# Side-chain choices for a minibinder against a DUF4194 protein

The target is a bacterial DUF4194 domain-containing protein.

Target sequence: MNEESNTLSLVLIKLFKGVLYLEEEPSLWQHLLKLQTKVRDYVRIIGLDLVFLEDEGVAWLKPKLVEDGEEPLPSLVPKRQLSYPVSLLLALFRRKLVEHDASSGDSRLILNKEDVVEQLRLFLPSGSNEARIMDQIDTYINKIVELGFVRRLHNDSSKIEVKRIIKAFVDAQWLHDFEQKLQAYALHAGAAQGN

Starting minibinder: GEEERAAALAGLRRRTRQRMRVYYRIMFPGITSAEIEAQIEAFEGSEAYARYVALVMAARSSEDADEEEHRLFFVYLLPFYRRFKRRRQ

The two are predicted to dock like this:
């Protein structure tokens, strides 16, 4: 009982901190396999659902869908909100992976940075400073590397591998939430861009 | 003059279409090019589009012209694409 309770706590703590990967935390993954029902029951109390993708070796928490007539709970999602440009770039990478998979088998998706820059520029105030825009895009890409959704190739930082987890993370609910962030940004741009 | 305004309008129309193509492809899995082009045509014929163009053109000599163009695109597109999203479901 104390051992199972301690193990459940470790699984929950990891899931509240971020994404649980089989390849990074195999022992904790095995605990999650055994404790799925208890994890789901616990996090649903505070408005979260467990996403468990066994074939992909990945698990995380997302906000529970609010049923008709229910009041939404205050969010417990981590404080770090992705900026509009980072969110758009994440969605663009996901779309390119989906297109790649439709035309290719098991091959990894390797992109040149340029493959996304032209499309992302459509949504960034361009100004006349090309170097500044490229630095901004590099900053956004580095953020997505930190999050674990893409990786720069070791010997060529202009080439980017898009990791398959992105298709599971950027799902229909994520896109719905992103749309709502866009509405807030568009209606309150002055307030949102404040300091 | 009149030629400079016409070029600005043509440029805005081109950029708006490009933005719609990228945005709809990102947001709608399985959407076809034909569906996207139909949405572009419908948006261009709407009162929302006419207002959007007027506001962007009015702001184009300001310091914030680029930022306003991007913001106004979403202000006027989001309600329009949500109606398409609901119907598609």
């Amino acid at each position: 009982m104390n051992e199972e309770s301690n193990t459940l706590s470790l699984v929950l703590i990891k899931l509240f901190k971020g994404v649980l990967y089989l390849e990074e935390e195999p022992s904790l993954w095995q605990h999650l396999l055994k404790l799925q029902t208890k994890v789901r029951d616990y996090v649903r109390i505070i408005g979260l659902d467990l996403v468990f993708l066994e074939d992909e070796g990945v698990a995380w928490l997302k906000p529970k869908l609010v049923e008709d007539g229910e009041e939404p709970l205050p969010s417990l999602v981590p404080k770090r909100q992705l900026s509009y440009p980072v969110s758009l770039l994440l969605a663009l990478f996901r779309r390119k992976l989906v297109e790649h998979d439709a035309s290719s088998g098991d091959s990894r998706l390797i992109l040149n940075k340029e493959d996304v820059v032209e499309q992302l520029r459509l949504f960034l105030p361009s100004g006349s400073n090309e170097a500044r825009i490229m630095d901004q895009i590099d900053t956004y890409i580095n953020k997505i590397v930190e999050l674990g959704f893409v990786r720069r190739l070791h010997n060529d930082s202009s080439k980017i591998e898009v990791k398959r987890i992105i298709k599971a993370f950027v799902d229909a609910q994520w896109l719905h939430d992103f749309e709502q962030k866009l509405q807030a940004y568009a209606l309150h741009a002055g307030a949102a861009q404040g300091n | 003059g009149e030629e400079e305004r016409a070029a600005a309008l043509a440029g805005l129309r081109r950029r708006t279409r490009q933005r719609m193509r990228v945005y709809y492809r990102i947001m709608f899995p399985g959407i076809t090019s034909a569906e996207i082009e139909a949405q572009i045509e419908a948006f261009e014929g709407s009162e929302a589009y006419a207002r959007y163009v007027a506001l962007v053109m009015a702001a184009r000599s300001s310091e914030d012209a680029d930022e306003e163009e991007h913001r106004l695109f979403f202000v006027y597109l989001l309600p329009f694409y949500r109606r398409f999203k609901r119907r598609r479901q």

Every structure and outcome here is computed, so each is a plausible estimate and none is a measurement.

## Around the rim of the interface

Trial 1 makes K85->L in the starting design, which is the first template (the best design so far). Binder K85 sits near the end of helix 4 and forms a salt bridge with target E179. Predicted engagement of the target stays about the same, and the template is kept. L85 has no lasting partner, and two other contacts lapse: binder Y81 against target E179, and binder D66 to the backbone of target G127. The salt bridge seems dispensable, perhaps because binder R82 pairs with the same glutamate.

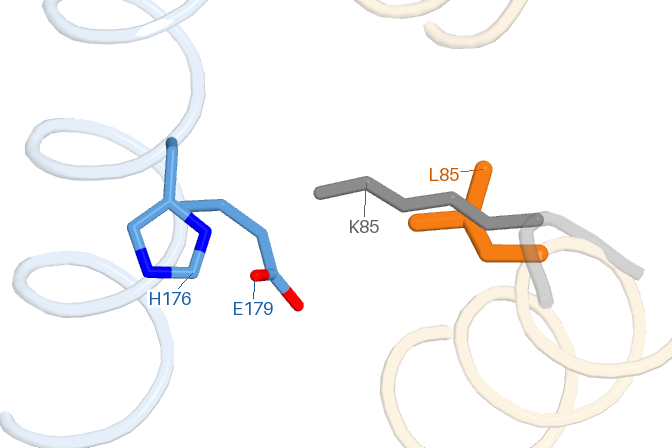
K85->L beside target H176 and E179, with the old side chain in gray, the new one in orange and target residues in blue. Here and below, any dashes link polar atoms that lie close in one sampled model; only those that persist from model to model count as bonds in the text.

Trial 2 is Q18->F, in helix 1, where the glutamine rests against target L122. In the prediction, this mutation seems to hurt binding severely, and it is dropped. The variant cannot be placed reliably on the target, so there are no new contacts to read. One possibility is that a rigid ring does not fit where the slimmer, flexible glutamine does, even beside a leucine.

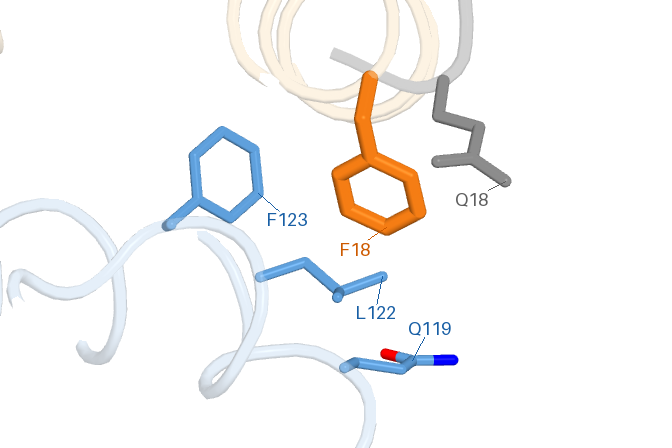
Q18->F with target Q119, L122 and F123.

Trial 3, F28->L, changes a loop residue just past helix 1 that only grazes target R95. Applied to this binder, it is predicted to benefit binding, and the variant becomes the template. L28 has no persistent contact with the target, so the contacts do not explain the gain. A smaller side chain may let the loop or the neighboring helix settle more comfortably.

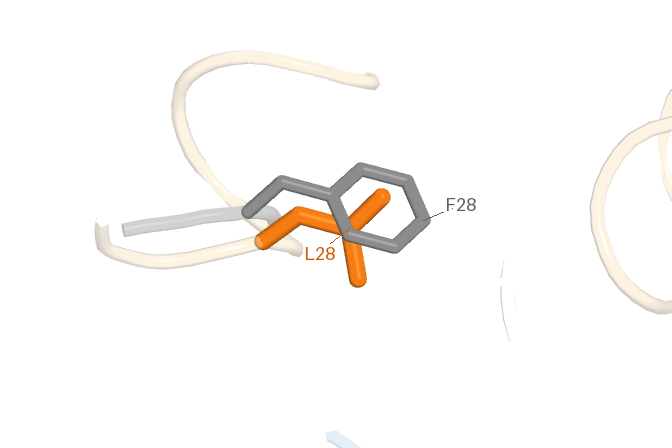
F28->L, with no target residue near enough to draw.

Trial 4 makes R82->L in helix 4. The arginine lies against target E179 and Q183, forming a salt bridge with the first and a hydrogen bond with the second. Placed in the template, the mutation shifts predicted binding unfavorably, so R82 stays. Leucine only brushes those two residues, and new contacts from binder Y81 and K85 to target E179 do not make up the difference. This polar spot probably needs a side chain that can reach it and donate a hydrogen bond.

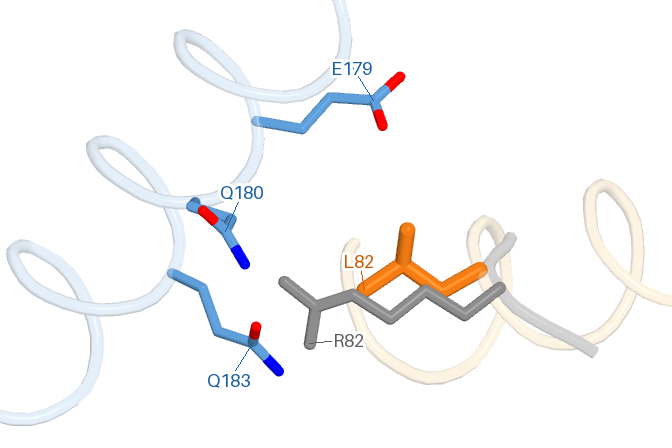
R82->L with target E179, Q180 and Q183.

Trial 5 is R25->Y, in helix 1. The arginine forms a salt bridge with target E99 but also lies against target R95, which carries the same charge. Modelled engagement persists essentially unchanged, and the template keeps R25. The tyrosine leans on both target residues and hydrogen-bonds to E99 and to the backbone of R95. This looks like an even trade, since removing the charge gives up an attraction along with a repulsion.

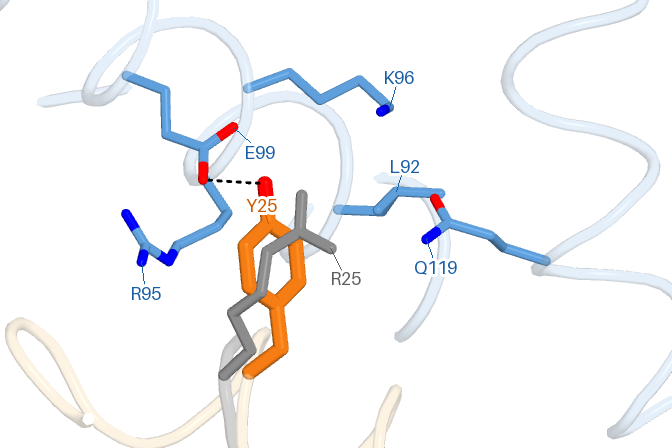
R25->Y among target L92, R95, K96, E99 and Q119.

## Helix 1 and the target's nonpolar surface

Trial 6, M27->L, replaces a methionine that nestles against target L175 and F178. The computed result is weaker binding, and M27 is retained. Leucine still reaches target F178 but exchanges L175 for L182. Other contacts move too: binder I26 gains target F178, binder V22 loses target Q119, and binder F74 leaves target Y84 and F123 while gaining A186. The shorter, branched side chain probably changes how the binder seats, so even a conservative swap can be felt across the interface.

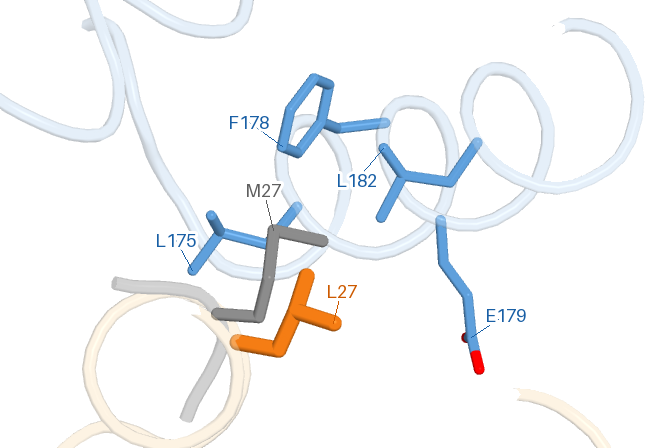
M27->L with target L175, F178, E179 and L182.

Trial 7 makes Y23->F, removing the hydroxyl from a ring that sits on target L182. The mutation is predicted to be beneficial and joins L28 in the template. F23 keeps the same contact, and the only change elsewhere is that binder F74 loses touch with target Y84. The contacts alone do not account for the improvement. A plausible reason is that a hydroxyl is costly to bury in nonpolar surroundings, and phenylalanine supplies the ring without that cost.

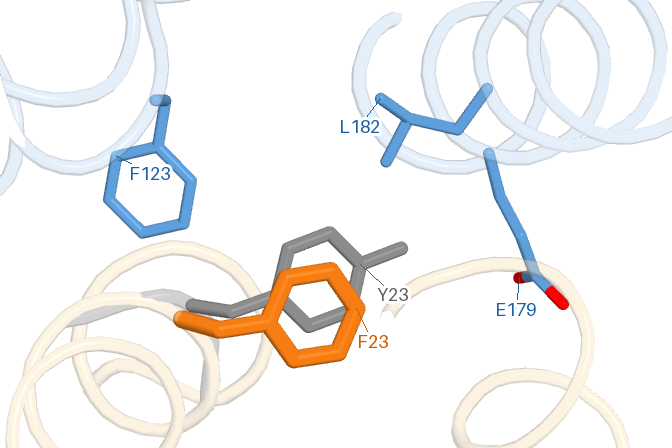
Y23->F with target F123, E179 and L182.

Trial 8 is R19->M. The arginine lies along target L122 and F123 and hydrogen-bonds to the backbone of L122. In the template, this mutation leaves predicted binding about where it was, and it is not carried forward. Methionine keeps only the contact with target F123, while binder H70 slips off target P125. The hydrogen bond apparently adds little on balance, and a long side chain covering the target's aromatic ring may be enough.

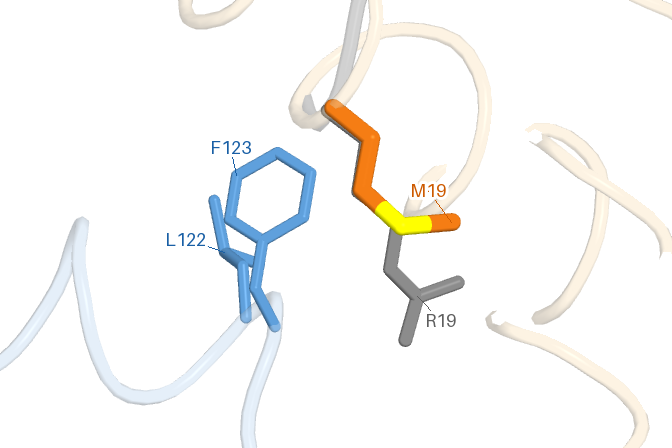
R19->M beside target L122 and F123.

## Positions on helices 4 and 1

Trial 9, E68->L, falls early in helix 4, at a glutamate with no regular partner on the target. Predicted engagement strengthens, and L68 enters the template. The leucine has no regular partner either, so direct contacts offer no explanation. Position 68 lies in a run of acidic binder residues, and an uncharged, helix-favoring side chain might steady that stretch by easing repulsion within it.

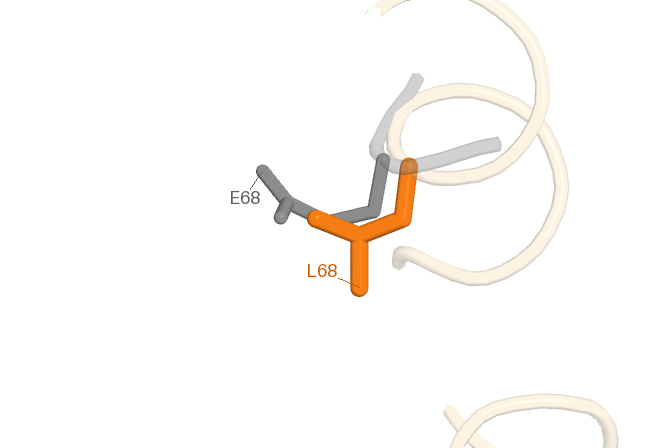
E68->L, with no target residue within drawing distance.

Trial 10 returns to helix 1 with F23->R, replacing the ring that rests on target L182. The prediction points to a large loss of binding, and F23 stays. No dependable bound arrangement emerges, so the arginine's contacts are unknown. The likely problem is a charged group that would have to shed its water to sit against a leucine. That fits the order at this position, where phenylalanine leads, the more polar tyrosine follows and arginine is far behind.

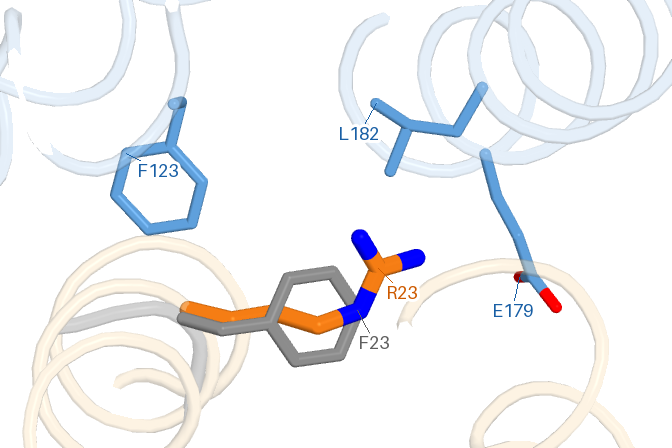
F23->R laid onto the template's pose, with target F123, E179 and L182.

## Along helix 4

Trial 11 makes R82->V. In the current template, this arginine touches target E179, forms a salt bridge with it and hydrogen-bonds to target Q183. Valine is predicted to be detrimental to binding and is set aside. It makes only glancing contact with target E179 and keeps neither polar interaction. As with leucine, a shorter hydrocarbon side chain seems to have little to offer this pair of polar residues.

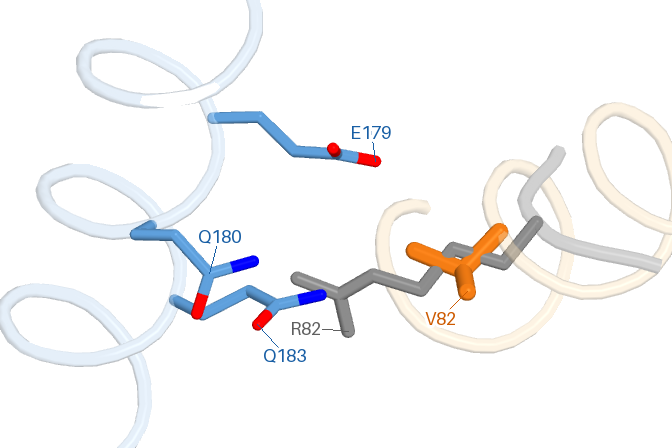
R82->V with target E179, Q180 and Q183.

Trial 12 is H70->I. The histidine sits against target F123, L124 and P125, where a helix gives way to a loop, and hydrogen-bonds to the backbone of target L122. Placed in the template, the mutation shifts modelled binding favorably and is carried forward. Isoleucine covers the same three residues without the hydrogen bond. Elsewhere, binder R25 gains a backbone hydrogen bond with target R95, and binder D66 loses its bond to the backbone of target S126. The three target side chains are all nonpolar, so matching their character is probably worth more than the histidine's hydrogen bond.

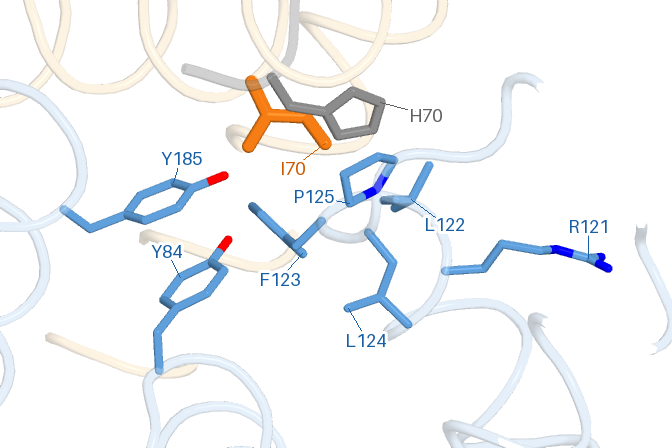
H70->I among target Y84, L122, F123, L124, P125 and Y185.

Trial 13, R82->K, again replaces the arginine that links target E179 and Q183. Computed engagement holds about level, and the template keeps R82. Lysine retains the hydrogen bond to target Q183 but not the salt bridge, and the backbone bond between binder R25 and target R95 lapses. Set beside leucine and valine, this suggests that a long, positively charged donor reaching target Q183 matters more than the salt bridge itself.

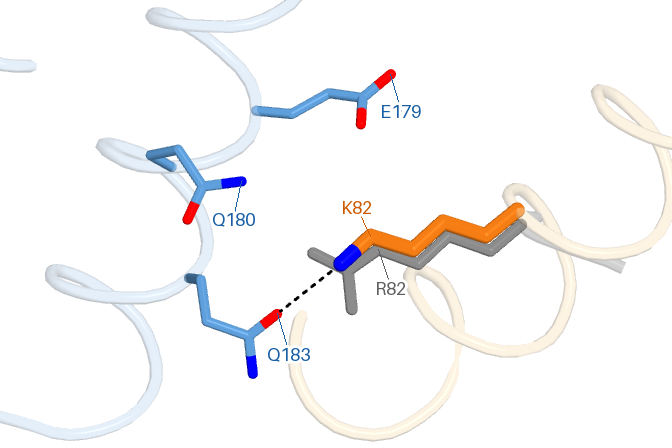
R82->K with target E179, Q180 and Q183.

Trial 14 makes D66->E near the start of helix 4. The aspartate touches target P125 and hydrogen-bonds to the backbone of target G127. The mutation seems neutral for predicted binding, so D66 remains. Glutamate keeps both contacts and adds hydrogen bonds to the backbone and side chain of target S126. Such bonds to a loop may simply replace bonds to water, or be offset by the cost of holding a longer side chain still.

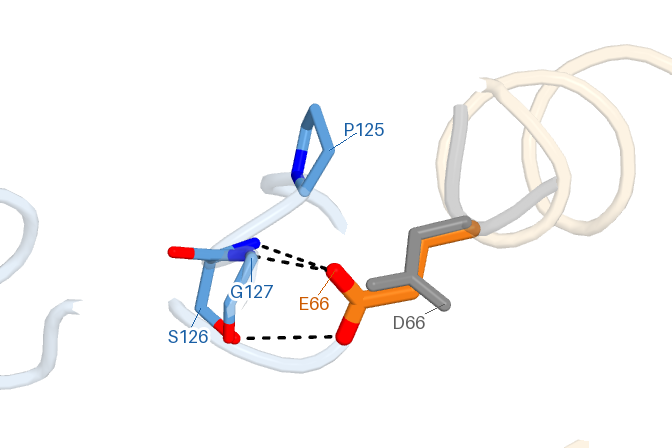
D66->E beside target P125, S126 and G127.

Trial 15 is K85->R, at the lysine paired with target E179. Applied to this binder, it is predicted to be neutral, and K85 is kept. Arginine forms the same salt bridge. Because leucine also makes little difference here while forming none, the position appears to contribute little to binding.

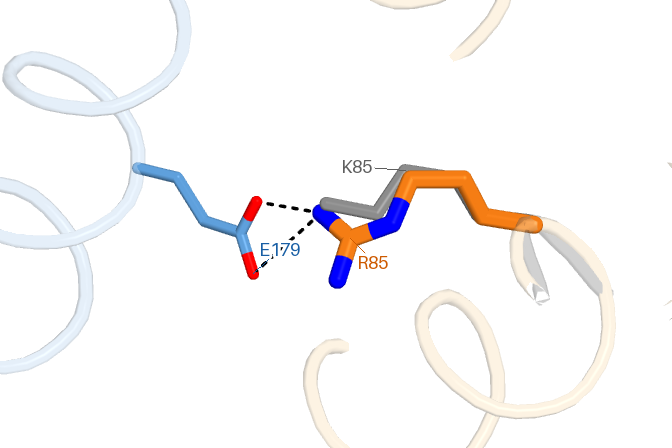
K85->R beside target E179.

Trial 16, R71->F, replaces an arginine that lies across target Y185 and A186 and hydrogen-bonds to the backbones of target Y185 and H188. In the template, the mutation shifts predicted binding sharply for the worse, and R71 stays. The ring only skims target Y185 and A186, and added contact between binder R82 and target Q183 does not compensate. Arginine probably anchors the binder to backbone carbonyls at the end of a target helix, which phenylalanine has no donor groups to do.

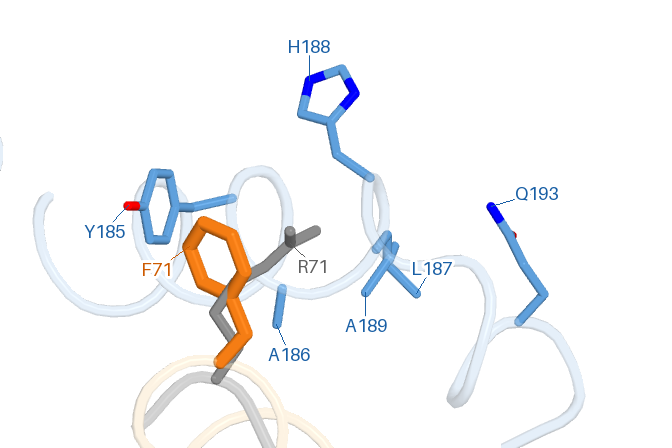
R71->F with target Y185, A186, L187, H188, A189 and Q193.

## The interface as a whole

The best design in the series carries Y23->F + F28->L + E68->L + H70->I. It is predicted to bind far better than the starting design, and its interface is modelled with confidence.

Final sequence: GEEERAAALAGLRRRTRQRMRVFYRIMLPGITSAEIEAQIEAFEGSEAYARYVALVMAARSSEDADELEIRLFFVYLLPFYRRFKRRRQ

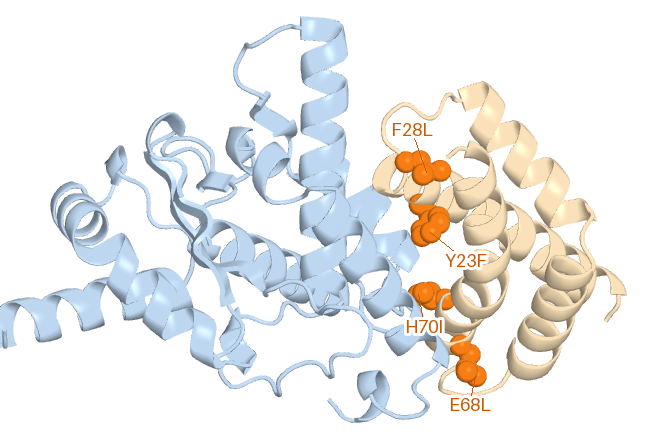
The final complex, with the target in pale blue, the binder in pale orange and the side chains that differ from the start as orange spheres.

The predictions favor a nonpolar center built from two binder helices. From helix 1, V22 meets target Q119 and F123, F23 meets target L182, I26 meets target A91 and L92, and M27 meets target L175, F178 and E179. From helix 4, I70 covers target F123 to P125, F74 lies against target Y84, F123, L182 and Y185, and V75 and L78 reach the target helix bearing L182 and A186. Among the side chains tried, the preferences are a plain aromatic ring at binder position 23, flexible methionine at 27 and a branched hydrocarbon at 70. The other central positions are untested, so their importance is inferred from contacts alone.

Around that center, the predictions favor a few long polar side chains on the binder: arginine at 71 to bond to the target's backbone, arginine or lysine at 82 to reach target Q183, and glutamine over phenylalanine at 18. Binder positions 19, 25, 66 and 85 tolerate the replacements tried, and extra hydrogen bonds there bring no clear predicted gain. Leucine is favored at binder positions 28 and 68, presumably for indirect reasons.

The mutations to avoid most, by these predictions, are those that put arginine at binder position 23 or phenylalanine at 18 or 71. Leucine at 27 and a nonpolar side chain at 82 are also expected to weaken binding, though less severely.